# A minibinder against a salutaridine reductase-like protein

The target is a salutaridine reductase-like protein from Mesangiospermae, possibly a single domain of it.

Target sequence: MAETIESPTVATKRCAVVTGANKGIGLEICRQLASKGVLVVLTARDEKKGLQAVENLKATGLCNVIFHQLDVMDPSSIASLGDFVKSHFGKLDILVTLFYWNQRFTT

Starting binder: QSFEIQKKNMKILAKIAGVSKMLILRRKNGRIVAEYYNDDDDDDDEEDDEILEEIAEFARRQSQ

Backbone model:
Amino acid sequence: MAETIESPTVATKRCAVVTGANKGIGLEICRQLASKGVLVVLTARDEKKGLQAVENLKATGLCNVIFHQLDVMDPSSIASLGDFVKSHFGKLDILVTLFYWNQRFTT
Amino acid sequence: QSFEIQKKNMKILAKIAGVSKMLILRRKNGRIVAEYYNDDDDDDDEEDDEILEEIAEFARRQSQ
Repeated sequence: MAETIESPTVATKRCAVVTGANKGIGLEICRQLASKGVLVVLTARDEKKGLQAVENLKATGLCNVIFHQLDVMDPSSIASLGDFVKSHFGKLDILVTLFYWNQRFTT
Repeated sequence: QSFEIQKKNMKILAKIAGVSKMLILRRKNGRIVAEYYNDDDDDDDEEDDEILEEIAEFARRQSQ
């Protein structure tokens, strides 16, 4: 007997955003959060890689993950995500942000 | 440079979205360091604290 989530209302579940989450530590964080029943917004700068990461998580049975594009260096991108979360979920309970240099050499 | 810009932008996101708890993971001296931000008022959600601690431990393990 599956417990049907009859409350699709965005206010009843924990909602989390994870930055840089299409691979590596960010992706694993998304997996851990989704495994605990948290609704996860997986964000990445590269839309194609981010969508693929969500598809991969769903293929393993984790249905509570969605994708939203985010460039952490672009204030307009930040505002777009914030508005999206407010309109779809009402508020954001958890924000996990990775500020770590991951072999990327940019100026 | 990049860290300060990203931190500023994440604080803006937190303000827009009304974030209750924020976990910042960053590399410092070859290690991953976890910093927690929460609303100081009426913050009594132990489930969120437990989730965030597990995530921080997970991230630290990835740095080994």

All structures and effects on binding here are a computational model's estimates, not measurements.

## 1. I16Y, A17T and S20K

The prediction for the I16Y/A17T/S20K mutant is beneficial, and it becomes the parent. On the binder's first helix, Ile16 lay against the target's Ala79 and Gly82. The longer Tyr16 covers Gly82, Asp83 and Lys86 and hydrogen-bonds to Asp83, while Thr17 adds the target's Val85. Loop residue Lys20 gives up serine's contacts, so the helix substitutions probably supply the gain.

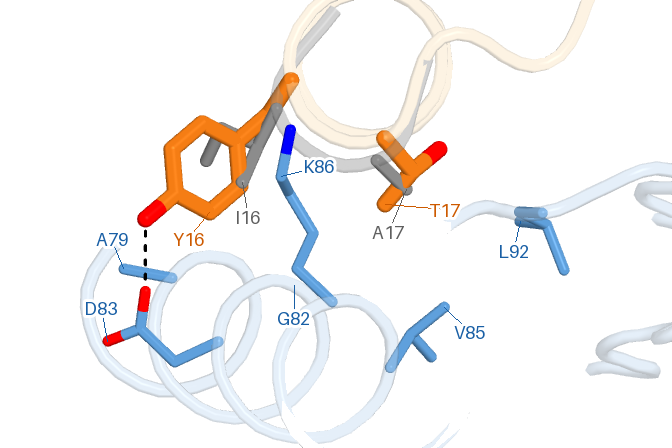
A17T and I16Y, with old side chains gray, new ones orange, and target residues including Asp83, Val85 and Lys86 blue. In every panel, a dashed line is a polar contact in that particular model; the description keeps to bonds found in a majority of the models.

## 2. Q6F, R27M and I55L

The Q6F/R27M/I55L mutant seems, in the model, to bind about as strongly as the parent, which stays. Phe6 extends glutamine's footprint on the target's Val72 and Phe99 to Thr97 and Leu98, and Leu55, on the second helix, adds the target's Gln32. Met27 trades a backbone hydrogen bond to target Asn102 for contact with Trp101, so gains and losses may cancel.

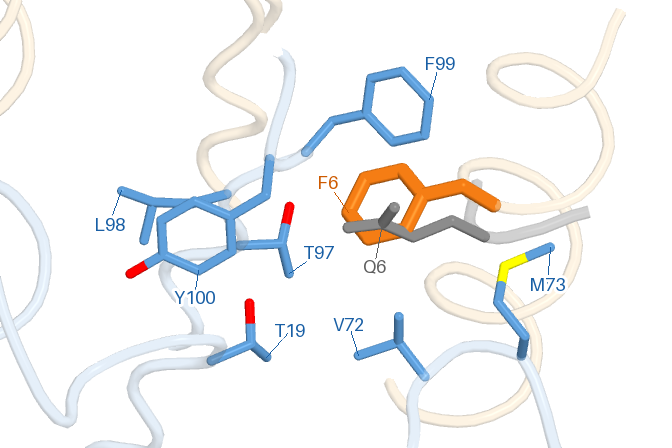
Q6F near the target's Val72, Thr97, Leu98 and Phe99.

## 3. F3W, A14P and L23I

With F3W, A14P and L23I, interaction is predicted to be disfavoured. Trp3 adds the target's Trp101, and Ile23 preserves leucine's strand pairing. I suspect Pro14: proline cannot donate a helical hydrogen bond, and the nearby Tyr16 loses its bond to target Asp83.

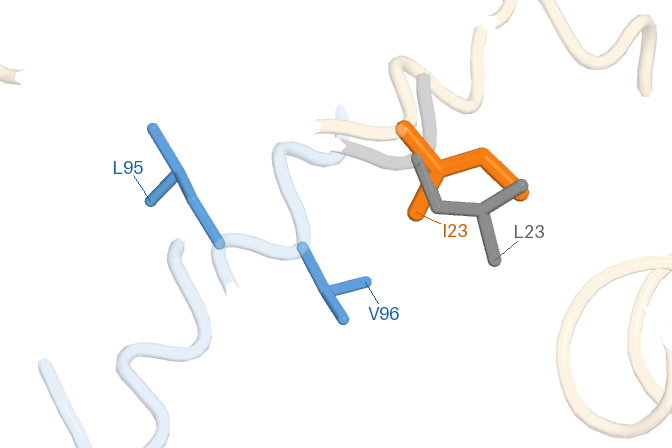
L23I beside the target's Leu95 and Val96.

## 4. T17I, L25V and I55F

Introduce T17I, L25V and I55F, and predicted binding declines. Val25 keeps the strand's contacts and Phe55 adds the target's Gln32. Ile17 reaches target Gly82 but loses threonine's backbone bond to Leu92, while the binder's Leu13 leaves target Leu81. Extra bulk at 17 may displace the helix.

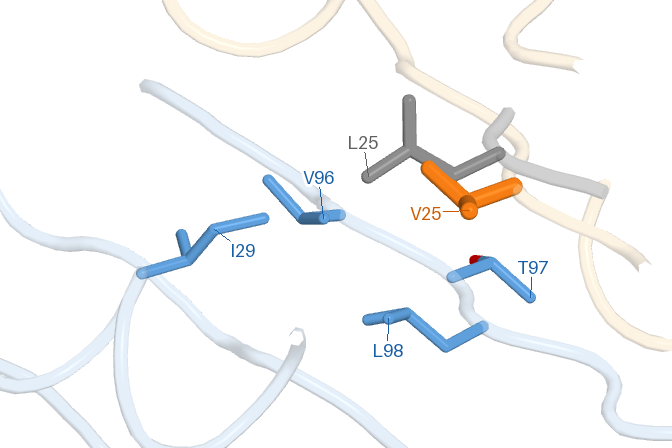
L25V among the target's Ile29, Val96, Thr97 and Leu98.

## 5. I5E, T17L and R27M

Introducing I5E, T17L and R27M lowers the predicted affinity. Glu5 still meets the target's Met73, and Met27 only grazes the surface. Leu17 keeps the backbone bond to target Leu92 and adds Gly82 and Lys86, but the binder's Leu13 loses target Leu81 and Leu95. Again, a larger residue at 17 appears to unseat a neighbour.

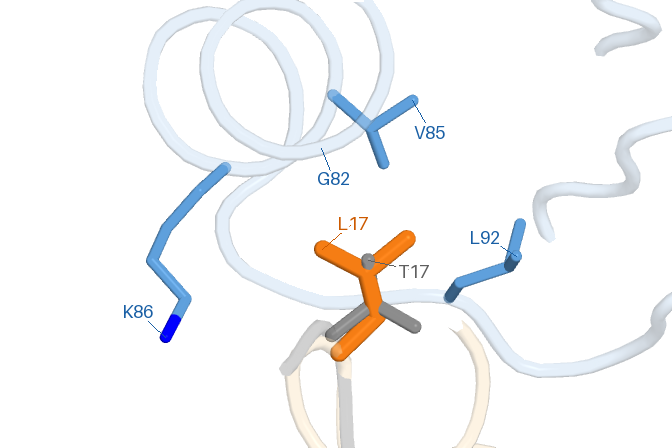
T17L against the target's Gly82, Val85, Lys86 and Leu92.

## 6. E47G and F58Y

For E47G with F58Y, the computed verdict is inconsequential, and the parent stands. Gly47 forfeits a salt bridge to the target's Arg14, while Tyr58 keeps target Glu28 and exchanges Ile29 for Ile25. Either that bridge is worth little or the tyrosine compensates.

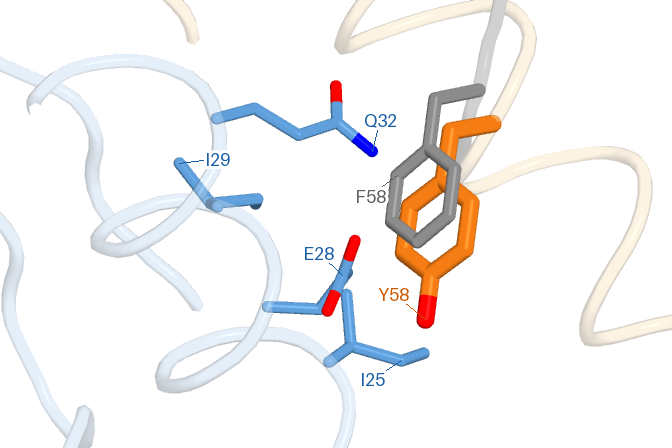
F58Y beside the target's Ile25, Glu28, Ile29 and Gln32.

## 7. F3L, Q6M and I55Y

The F3L/Q6M/I55Y mutant is expected to bind less strongly than the parent. Leu3 retains the target's Phe99, Met6 adds Thr97, and Tyr55 hydrogen-bonds to the backbone of target Leu33. However, the binder's Asp48 and Phe58 both lose packing, suggesting that the large ring at 55 shifts the second helix.

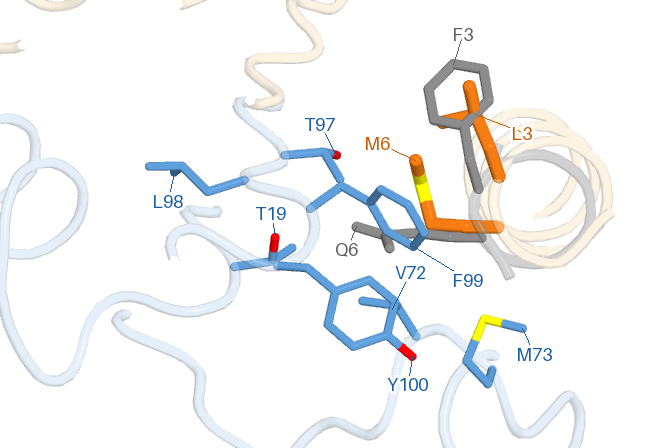
Q6M and F3L near the target's Val72, Thr97 and Phe99.

## 8. L13N and R27M

Under L13N and R27M, the modelled interaction is heavily disfavoured. Leu13 filled a hydrophobic patch formed by the target's Ile78, Leu81 and Leu95; the shorter, polar Asn13 holds only Ile78. Met27 makes a backbone pairing with target Phe99 and was present in the neutral second mutant, so asparagine is the likelier cause.

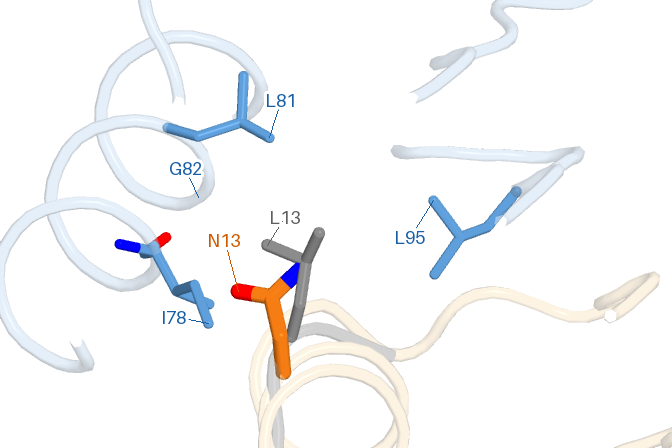
L13N facing the target's Ile78, Leu81 and Leu95.

## 9. K21L and F58L

Make K21L and F58L, and the model gives a decline in binding. Leu21 pairs with the target's Leu95 through the backbone, as lysine did. Leu58 exchanges target Ile29 for Gln32, and the binder's Asp48 and Ile51 lose packing further along the helix. A flat ring at 58 may seat this helix better.

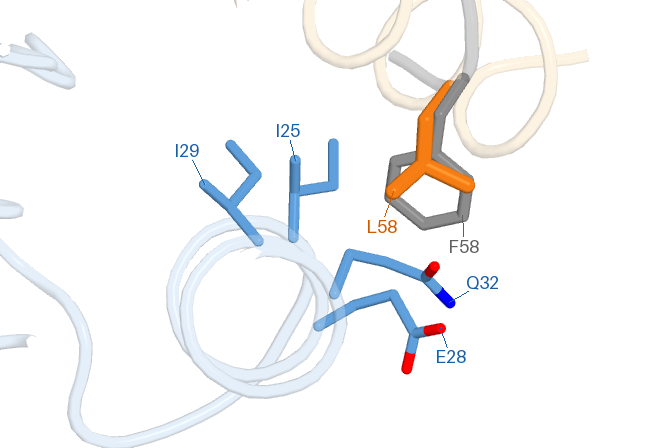
F58L near the target's Glu28, Ile29 and Gln32.

## 10. K21R and D48N

Introducing K21R and D48N raises the predicted affinity, giving a new parent. Arg21 loses the backbone pairing with target Leu95, and Asn48 replaces a salt bridge to target Arg14 with a hydrogen bond. Meanwhile the binder's Ile51 and Ile55 reach the target's Ile94 and Val96. Removing a charge from this very acidic stretch may let the helix settle onto those hydrophobic residues.

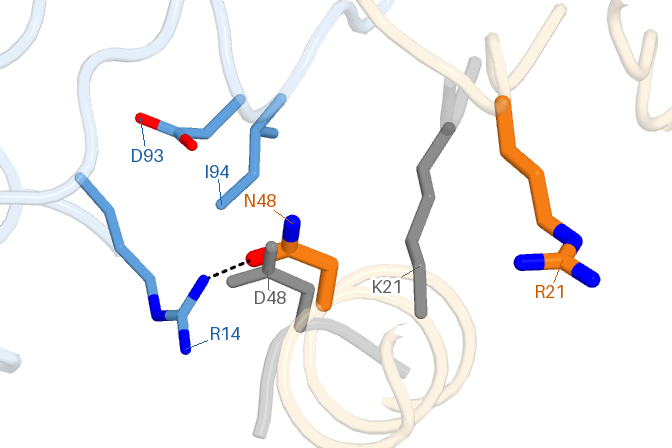
D48N and K21R with the target's Arg14, Asp93 and Ile94.

## 11. I5V, M22Y and L23I

The predicted effect of I5V, M22Y and L23I is negligible, so they are not kept. Val5 still touches the target's Met73, Tyr22 covers Leu95 as methionine did, and Ile23 keeps its backbone bonds to Leu95 and Thr97. Pairing through the backbone plausibly leaves some freedom in the side chains.

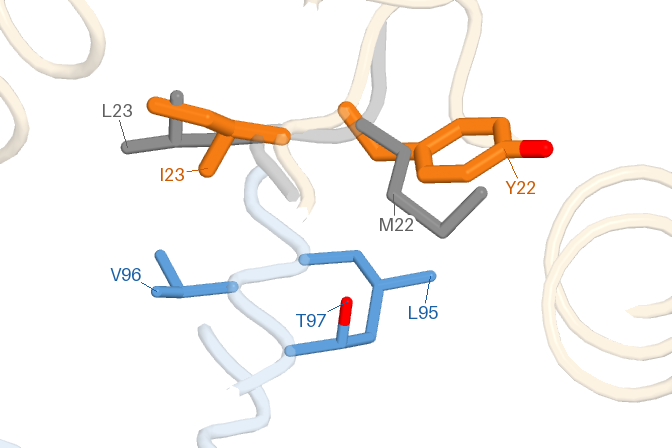
L23I and M22Y along the target's Leu95, Val96 and Thr97.

## 12. Y16I, R27Q and N48D

The model suggests that the Y16I/R27Q/N48D mutant binds more weakly than the parent. Ile16 keeps only the target's Gly82, losing Asp83 and Lys86, and Gln27 remains peripheral. Asp48 restores the salt bridge to target Arg14 without rescuing the design. The result fits the earlier gains at 16 and 48 but cannot separate them.

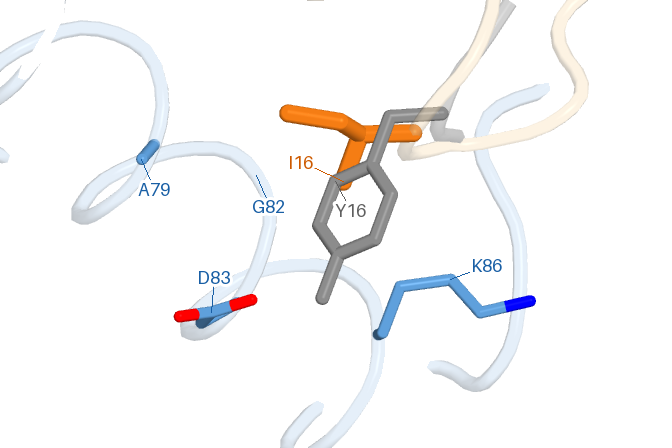
Y16I beside the target's Gly82, Asp83 and Lys86.

## 13. L13N, R26E and Q62N

With L13N, R26E and Q62N, binding is predicted to be strongly disfavoured. The model cannot place this binder reliably, so there are no new contacts to read. In the parent, Arg26 only brushes the target's Phe99 and Gln62 rests on Ile25; losing Leu13 from its hydrophobic patch is again the likeliest explanation.

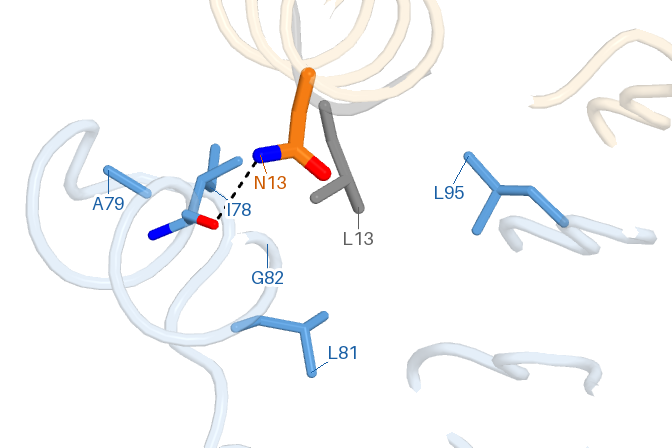
L13N with the target's Ile78, Leu81 and Leu95.

## 14. T17I, I55L and A59M

Combine T17I, I55L and A59M, and predicted binding falls steeply. Met59 reaches the target's Ile25 and Ile29, while Leu55 trades Val96 for Gln32. Ile17 again loses the backbone bond to target Leu92, and Leu13 again leaves target Leu81. Crowding at 17, perhaps compounded at 59, could account for the fall.

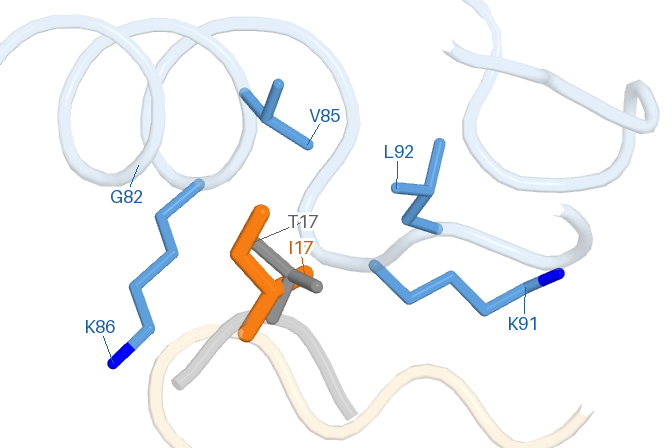
T17I near the target's Gly82, Val85 and Leu92.

## 15. Y16F, E47D and I51R

Introducing Y16F, E47D and I51R reduces the computed affinity. Phe16 covers the same surface as tyrosine but has no hydroxyl for the target's Asp83. Asp47 keeps the salt bridge to target Arg14, whereas Arg51 brings a positive charge close to that arginine. Both the lost hydrogen bond and the repulsion could contribute.

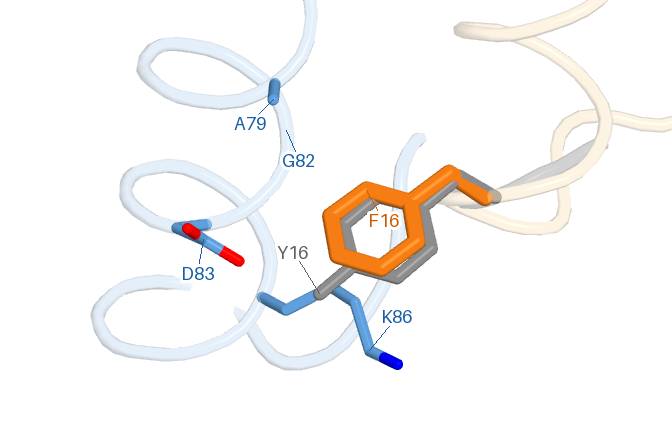
Y16F against the target's Gly82, Asp83 and Lys86.

## 16. A14E, R21E and G30E

The prediction for A14E, R21E and G30E is severely detrimental. Neither Glu14 nor loop residue Glu30 holds a target contact, and Thr17 loses the target's Val85 and Leu92. Glu21 gains backbone bonds to target Asp93 and Leu95, but its negative charge near Asp93, on an already acidic binder, may outweigh them.

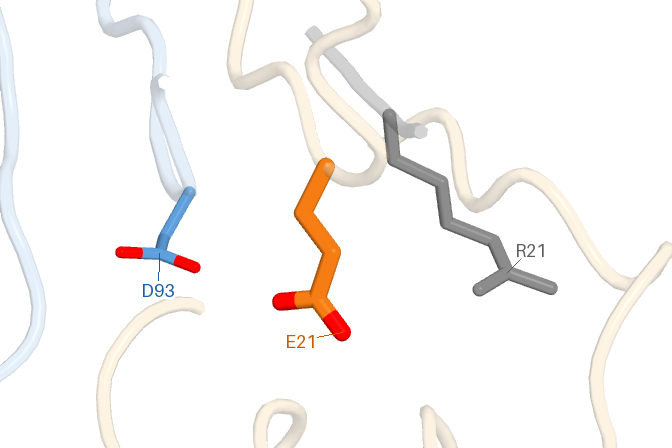
R21E next to the target's Asp93.

## 17. G18A and I55K

The G18A/I55K mutant is expected to bind far less strongly than the parent. Lys55 hydrogen-bonds to the target's Gln32 but abandons Leu33 and Val96, a hydrophobic surface poorly suited to a charge. Ala18 remains marginal to the interface, though replacing glycine could strain the turn after the first helix.

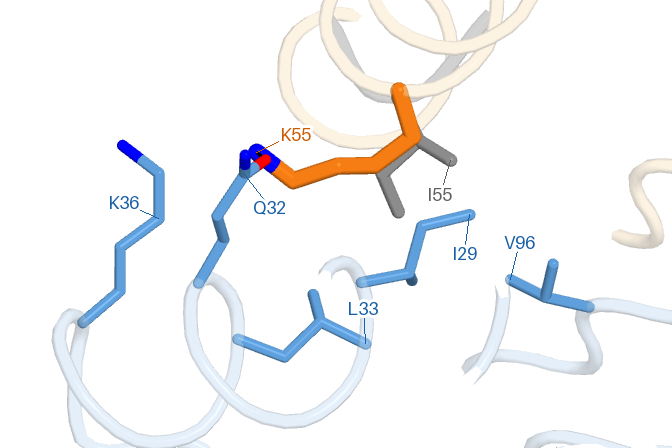
I55K among the target's Ile29, Gln32, Leu33 and Val96.

## 18. Q6F, N48I and I55L

Under Q6F, N48I and I55L, the predicted interaction is favoured, and this mutant becomes the parent. Phe6 adds the target's Thr97 and Leu98, and Leu55 trades Val96 for Gln32. Ile48 swaps a hydrogen bond to target Arg14 for packing against Arg14 and Ile94. Q6F and I55L gave no net gain in the second mutant, which points to Ile48, although the background differed and R27M was also present.

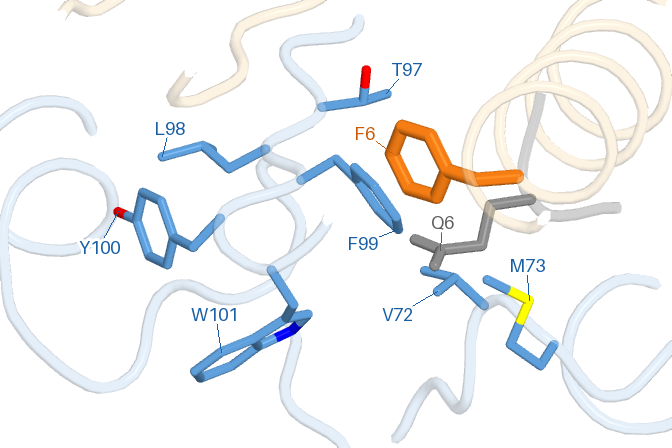
Q6F with the target's Val72, Met73, Thr97, Leu98 and Phe99.

## What the target wants

Mutant 18 is the best design, predicted to bind far better than the start. It carries Q6F, I16Y, A17T, S20K, K21R, D48I and I55L.

Final binder: QSFEIFKKNMKILAKYTGVKRMLILRRKNGRIVAEYYNDDDDDDDEEIDEILEELAEFARRQSQ

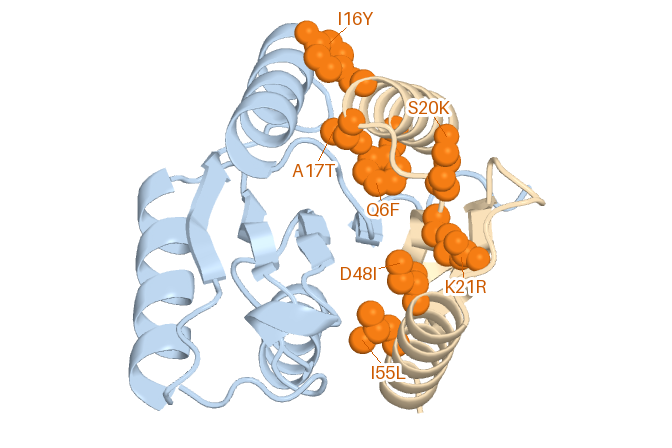
The final complex, with the target pale blue, the binder pale orange and the substituted side chains as orange spheres.

The predictions favor a binder strand, residues 21 to 27, paired with the target's Leu95, Thr97 and Phe99 and supported by both helices. On the first helix, they favor leucine at 13 for the target's Ile78, Leu81 and Leu95, tyrosine at 16 for Asp83, and a compact threonine at 17. Phenylalanine at 6 suits the surface between target Val72 and Phe99.

On the second helix, they favor an uncharged residue at 48, with isoleucine against target Arg14 and Ile94, aliphatic side chains at 51 and 55, and an aromatic ring at 58.

They argue against a polar residue at 13, proline at 14, extra bulk at 17, acid at 21, positive charge at 51 or 55, and aromatic rings at 55. Every substitution was tested alongside others, so these preferences are inferences, firmest at 13 and 17, where the pattern recurs.